Mutating an antibody Fv against an HTH LytTR-type domain

The target is an HTH LytTR-type domain-containing protein from a Verrucomicrobiota bacterium: MKRADSPSKEAMQHAREHPAIKHGRTAARSDIDALRRRRARSHYLRRLVVKTGDKVVILKTGDIDAIESAGNYVAVQFGKESHILRASLSALAAQLDPKKFLRISRSAIVNLDHVKELLPMPKGEQAIVLHNGKHFAMTLDLHEAERALRFS

The starting Fv, with heavy (HC) and light (LC) chains each numbered sequentially, is: VH: EVQLVESGGGLVQPGGSLRLSCVASGLTVSKHLMSWVRQAPGKGLEWVSAIGKSFGFTYYSDSVKGRFTISRDSSMNTLYLQMDSLRVEDTAVYFCARIFLGEDDDDDDDDDDFEYWGQGTLVTVSS VL: QSVVTQPPSVSAAPGQKVTISCSGGSFLTDDAFVSWYQQLPGTAPKLLIYDDNKRPSGIPDRFSGSKSGTSATLDITGLQTGDEADYYCGTIQEGTFYYVFGGGTKLTVL

The two are predicted to dock like this:
Amino acid sequence: MKRADSPSKEAMQHAREHPAIKHGRTAARSDIDALRRRRARSHYLRRLVVKTGDKVVILKTGDIDAIESAGNYVAVQFGKESHILRASLSALAAQLDPKKFLRISRSAIVNLDHVKELLPMPKGEQAIVLHNGKHFAMTLDLHEAERALRFS
Amino acid sequence: EVQLVESGGGLVQPGGSLRLSCVASGLTVSKHLMSWVRQAPGKGLEWVSAIGKSFGFTYYSDSVKGRFTISRDSSMNTLYLQMDSLRVEDTAVYFCARIFLGEDDDDDDDDDDFEYWGQGTLVTVSS
Amino acid sequence: QSVVTQPPSVSAAPGQKVTISCSGGSFLTDDAFVSWYQQLPGTAPKLLIYDDNKRPSGIPDRFSGSKSGTSATLDITGLQTGDEADYYCGTIQEGTFYYVFGGGTKLTVL
């Protein structure tokens, strides 16, 4: 199985005329499709690099608590700090590991490893609570959030 | 109609404390990034502090960091600025504002994304 | 400290055009989005322009904004006596939420 922790998961391009000749097993489409699906997994960001004034701050994504959009920006909560980046939340979400990060509303993403509890709120509202004590309203169904936590 | 109404300004000696309040109607303070902005007499605008949406994360200018504390009470729909260790240079009109940071393509509540300002409350720090 | 710079004052006659610049410092970068504010005497500021060049509903098109590199401008055409006010640019510095206003420009009409 080689090194399961391969340094790059950048998929080989799927040429129309796949050069499977060099693999010796060229005929089975199902084998090629399986390889494509395995290679379609993306590189996910391990770090955010944030320029702030006269310095550069490095944020390990695993230490991010949550990300919230605000206009043209996202606010990245990182321990006791908050960092603002000019970014689209959707574009950033696509670069984050979906096993680690869950989009809980159109404007918020949470780190599943930092979730403390899920709360039903008055009037059918729902909230997700992090270990740092902060909580967010979410539009995601409670059962869907529970599933994500179980399988993360 | 959105209204932001500041109160709690007044005369205070250097080293003293004041708490400003901003009562909102037509706008839910916990759903927006809310700010305090000040303007010294005859001077320009200076951003002071902000509090984030659901996170409630707080932000401060260097001139007030460690002396001022922004907070809110969602049940009262009210934004606060606790000002401690006041200095003469803190003399200003203090505005409560929702500063618009641009259209949020990821949030479809665009009709509620306008900028709003209160009329301000005067803080005078004088020995 | 870096300060976002505006001319202290500008003046023109009714019907003419004025241009107010906003430049400089570590706060106005290539990537910054610039807003413009009008403050009439004795009032709170009012948003004129956001995202460099967009107008909120109700702002007439004789107010226009633009940005090139680290410099931004507000143009006011068809100048009216009611436009006499202070004008500020504003932006966020990336990295931390730190909103910065320019020093302000007093517009005198005639």

Every structure and change in binding here is a computed prediction, not a measurement.

Trial 1. Would HC Phe55→Leu/HC Leu101→Asp/LC Gly95→Ala be predicted to hurt binding?

Result: Yes, severely. In the baseline, HC Phe55 (CDR-H2) rests against target Ala66, Ile67, Glu68 and Phe136. HC Leu101 (CDR-H3) and LC Gly95 (CDR-L3) make backbone hydrogen bonds to target Asn72 and Ile84, respectively. The variant cannot be placed reliably, and no single mutation can be blamed.

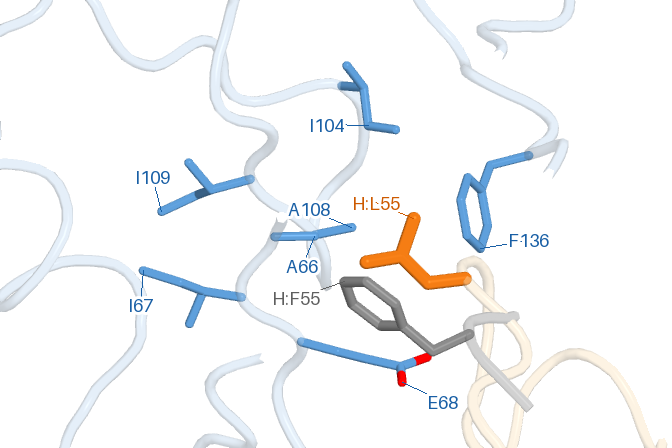
HC Phe55→Leu near target Ala66, Ile67, Glu68 and Phe136, with the old side chain gray, the new one orange and the target blue. The close-ups each come from a single predicted structure, whose polar contacts are dashed; only those that persist from model to model count as bonds in the text.

Trial 2. Is HC Leu101→Ile a predicted improvement on the baseline?

Result: No, a large step backward. Leucine touches target Ala70 while its backbone holds Asn72; isoleucine leaves the binding mode uncertain. Both are hydrophobic, so branching closer to the backbone may be the problem.

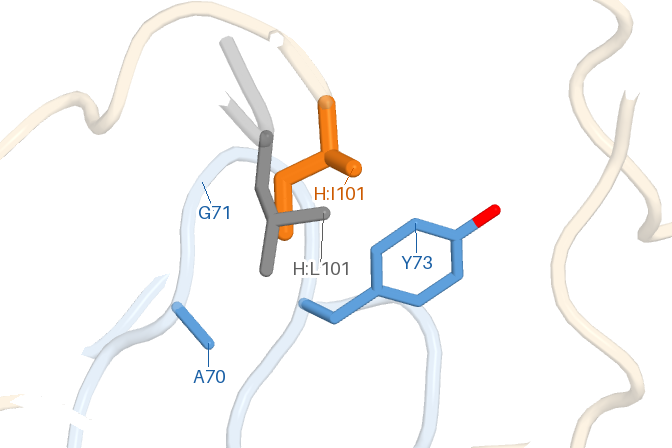
HC Leu101→Ile near target Ala70, Gly71 and Tyr73.

Trial 3. Is HC Phe57→Thr worth pursuing for predicted binding?

Result: Not for binding, which is essentially unchanged. This CDR-H2 ring lies against target Gln77, Lys80, Glu81 and Ser82. Threonine still touches Ser82 and hydrogen-bonds to Gln77, perhaps compensating for lost bulk on this polar patch. The baseline stands.

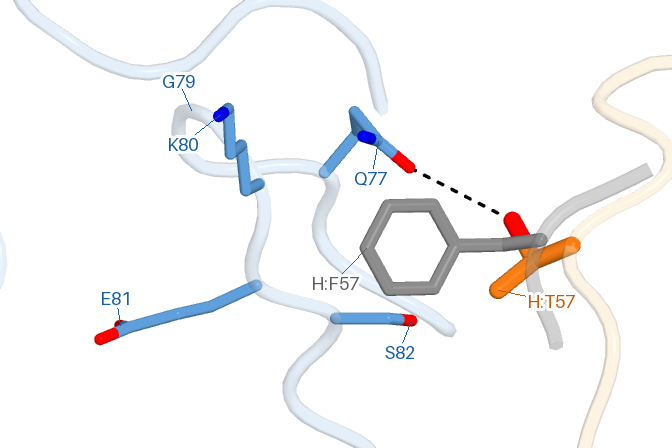
HC Phe57→Thr near target Gln77, Lys80, Glu81 and Ser82.

Trial 4. If we introduced HC Phe55→Thr/HC Phe57→Val/LC Asp31→Glu, should we expect improvement?

Result: No, expect a decline. HC Thr55 hydrogen-bonds to target Glu68 but loses Ala66 and Ile67, and HC Val57 touches only target Lys134. LC Glu31 (CDR-L1) preserves the contacts with target Arg86. Nearby, HC Lys53 releases target Glu68 and Ser69, suggesting that CDR-H2 sits less snugly.

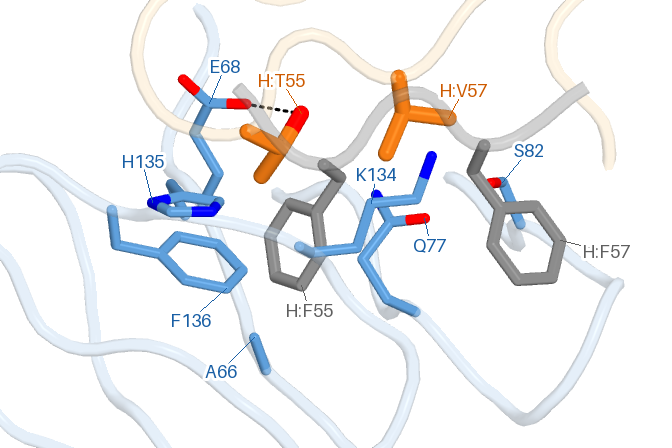
HC Phe55→Thr/HC Phe57→Val near target Ala66, Glu68, Gln77, Lys134 and Phe136.

Trial 5. Does HC Asp107→Glu raise, lower or preserve predicted binding?

Result: It preserves it. Either acid at this CDR-H3 position only grazes target Arg106, so the extra length has little to act on. The baseline stays.

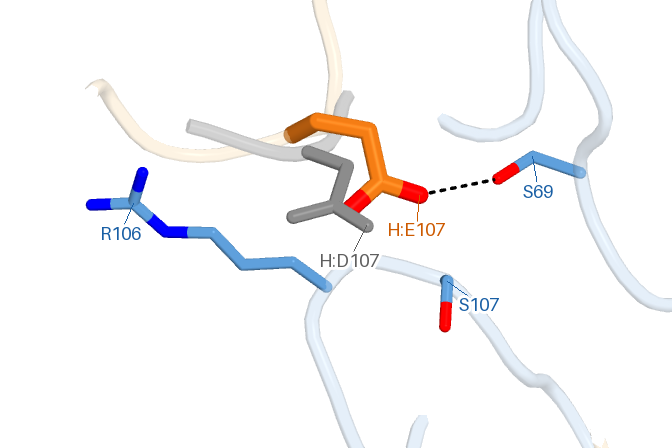
HC Asp107→Glu near target Arg106.

Trial 6. With HC Gly102→Pro/LC Glu94→Gly, would modelled binding suffer?

Result: Yes, greatly. HC Gly102 (CDR-H3) skims target Gly71 and Asn72, and LC Glu94 (CDR-L3) leans on target Leu85. No dependable complex emerges afterward. Proline may distort one loop or glycine loosen the other, but their effects cannot be separated.

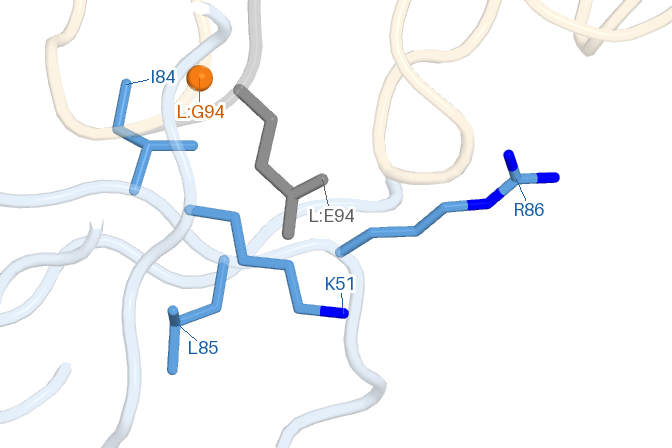
LC Glu94→Gly near target Ile84, Leu85 and Arg86.

Trial 7. Is HC Phe55→Leu/HC Glu103→Lys predicted to beat the baseline?

Result: Yes, and it becomes the new baseline. HC Leu55 keeps the ring's hydrophobic contacts and adds a backbone hydrogen bond to target Glu68. HC position 103 (CDR-H3) hardly reaches target Gly71 and Asn72 with either charge, while HC Asp105 gains a hydrogen bond to target Ser88. The added bonds may help, though neither mutation is tested alone.

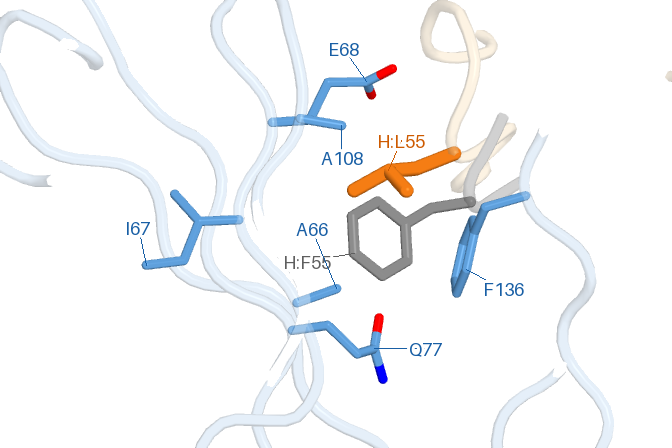
HC Phe55→Leu near target Ala66, Ile67, Glu68 and Phe136.

Trial 8. Do the predictions make HC Lys53→Gly/HC Leu101→Asp worth pursuing?

Result: No, expected binding is far worse. HC Lys53 (CDR-H2) hydrogen-bonds to target Glu68 and Ser69, and HC Leu101 covers neighboring Ala70. Removing both side chains plausibly undermines the hold on this stretch, and no trustworthy pose remains.

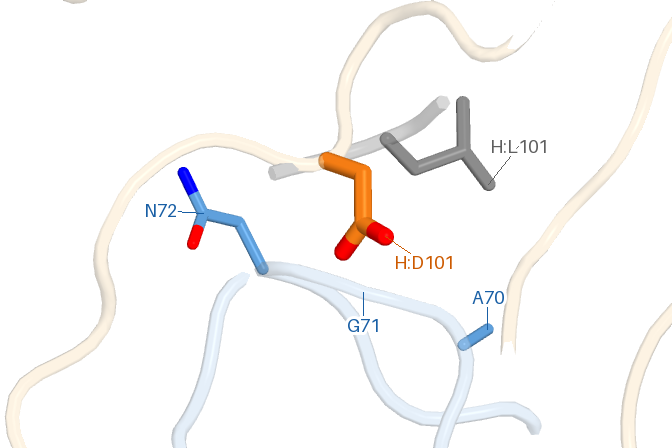
HC Leu101→Asp near target Ala70, Gly71 and Asn72.

Trial 9. Should we expect HC Lys53→Gly/HC Leu55→Asp/LC Phe33→Tyr to improve the binder?

Result: No, a decline is expected. The pose shifts, and HC Gly53 loses the hydrogen bonds to target Glu68 and Ser69. HC Asp55 leaves the hydrophobic patch for target Lys134, possibly repelled by Glu68. LC Tyr33 (CDR-L1) keeps target Arg86 but loses Asn72. Any of these could contribute.

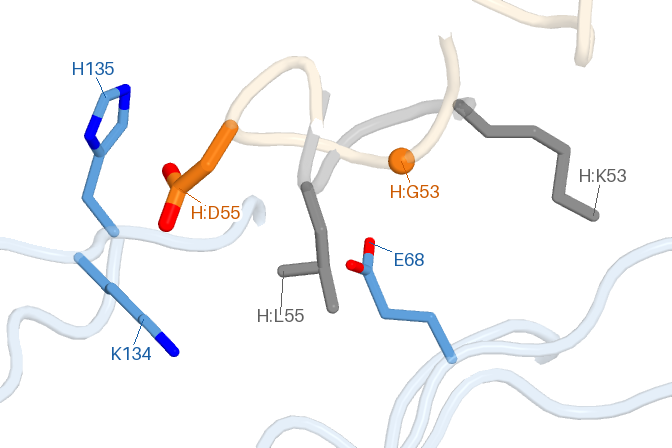
HC Leu55→Asp/HC Lys53→Gly near target Glu68, Lys134 and His135, with the old binder laid onto the new pose.

Trial 10. Is computed binding raised, lowered or preserved by HC Leu55→Ala/HC Lys103→Asp?

Result: Roughly preserved, so the baseline stays. HC Ala55 gives up leucine's contacts and merely brushes target His135, while HC position 103 remains peripheral. The contacts do not explain this tolerance, which cautions against calling either replaced residue essential.

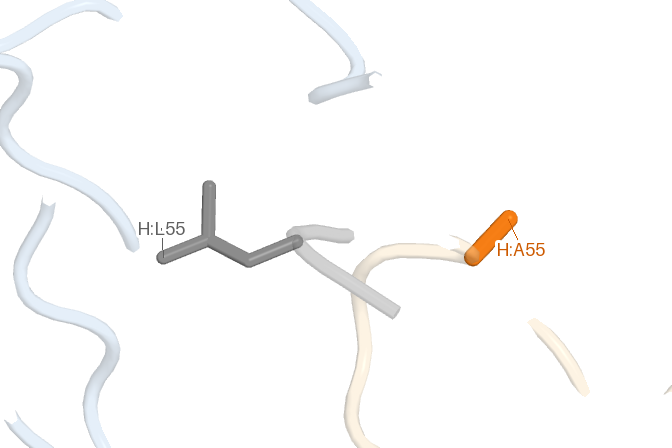
HC Leu55→Ala, with the old binder laid onto the new pose and no target residue close enough to draw.

Trial 11. If HC Ser54→His were made, would predicted binding suffer?

Result: No, it would hold steady, leaving the baseline in place. This CDR-H2 serine hydrogen-bonds to target Glu68 through both backbone and side chain. Histidine keeps the backbone bond and settles against target Ser105, apparently an even trade.

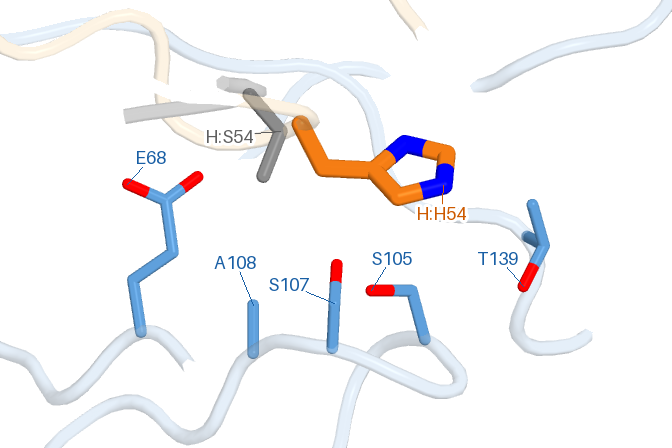
HC Ser54→His near target Glu68 and Ser105.

Trial 12. Would LC Glu94→Leu be an improvement on the baseline's modelled binding?

Result: Yes, and it is carried forward. By now the glutamate makes only glancing contacts, whereas leucine nestles against target Tyr73 and Leu85. A nonpolar side chain probably suits these neighbors better, outweighing lost hydrogen bonds from HC Tyr59 to target Ser82 and LC Asp31 to target Arg86.

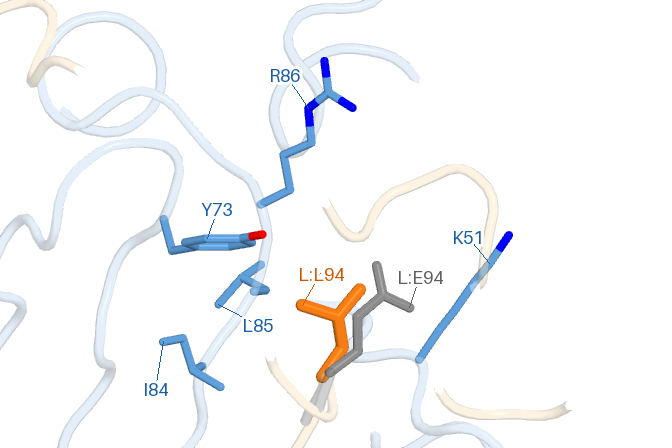
LC Glu94→Leu near target Tyr73 and Leu85.

Trial 13. Is HC Leu101→Asp alone worth pursuing?

Result: No, it is predicted to bind worse. Aspartate retains the backbone bonds to target Asn72 and contact with Tyr73, but loses Ala70. Together with the isoleucine result, this suggests that the site prefers both leucine's shape and its nonpolar character.

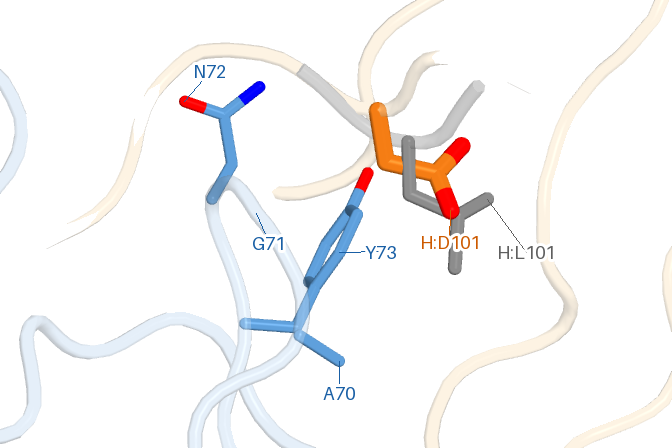
HC Leu101→Asp near target Ala70, Asn72 and Tyr73.

Trial 14. If we introduced HC Asp106→Thr/LC Ala32→Val/LC Phe97→Lys, should we expect stronger binding?

Result: Yes, improvement is expected, and all three are kept. HC Thr106 (CDR-H3) trades a salt bridge with target Arg103 for a hydrogen bond to Ser69 and contact with Leu89, which suit its hydroxyl and methyl groups. LC position 32 (CDR-L1) still scarcely meets target Tyr73, and LC position 97 (CDR-L3) lets go of target Ile84. Threonine is a plausible contributor, but is not isolated.

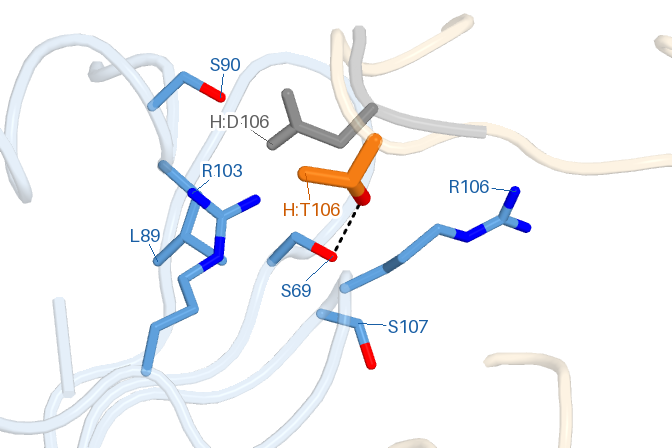
HC Asp106→Thr near target Ser69, Leu89, Arg103 and Arg106.

The best design carries HC Phe55→Leu/HC Glu103→Lys/HC Asp106→Thr/LC Ala32→Val/LC Glu94→Leu/LC Phe97→Lys and is predicted to bind far better than the start: VH: EVQLVESGGGLVQPGGSLRLSCVASGLTVSKHLMSWVRQAPGKGLEWVSAIGKSLGFTYYSDSVKGRFTISRDSSMNTLYLQMDSLRVEDTAVYFCARIFLGKDDTDDDDDDDFEYWGQGTLVTVSS VL: QSVVTQPPSVSAAPGQKVTISCSGGSFLTDDVFVSWYQQLPGTAPKLLIYDDNKRPSGIPDRFSGSKSGTSATLDITGLQTGDEADYYCGTIQLGTKYYVFGGGTKLTVL

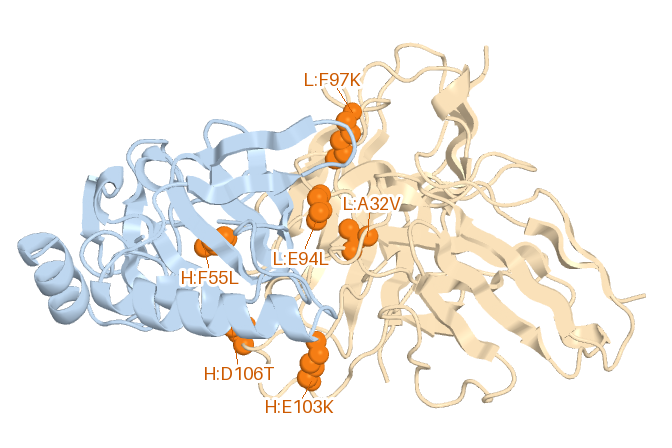
The final complex, with the target pale blue, the binder pale orange and the mutated side chains as orange spheres.

The predictions favor a firm hold on the target from Glu68 to Tyr73, with lysine at HC 53, leucine at HC 101 and hydrogen bonds from HC 54 and HC Asp104. They also favor leucine at LC 94 against target Tyr73 and Leu85, the only gain traced to one mutation. The best design keeps LC Gly95 bonded to the backbone of target Ile84, and HC Asp108 paired with target Arg106. Nonpolar residues at HC 55 and threonine at HC 106 are compatible with good predicted binding, while HC 54, 57 and 107 tolerate the single substitutions tried.

The predictions argue against isoleucine or aspartate at HC 101. Glycine at HC 53 or LC 94, threonine or aspartate at HC 55, proline at HC 102 and alanine at LC 95 also warrant caution, though each appears only alongside other mutations.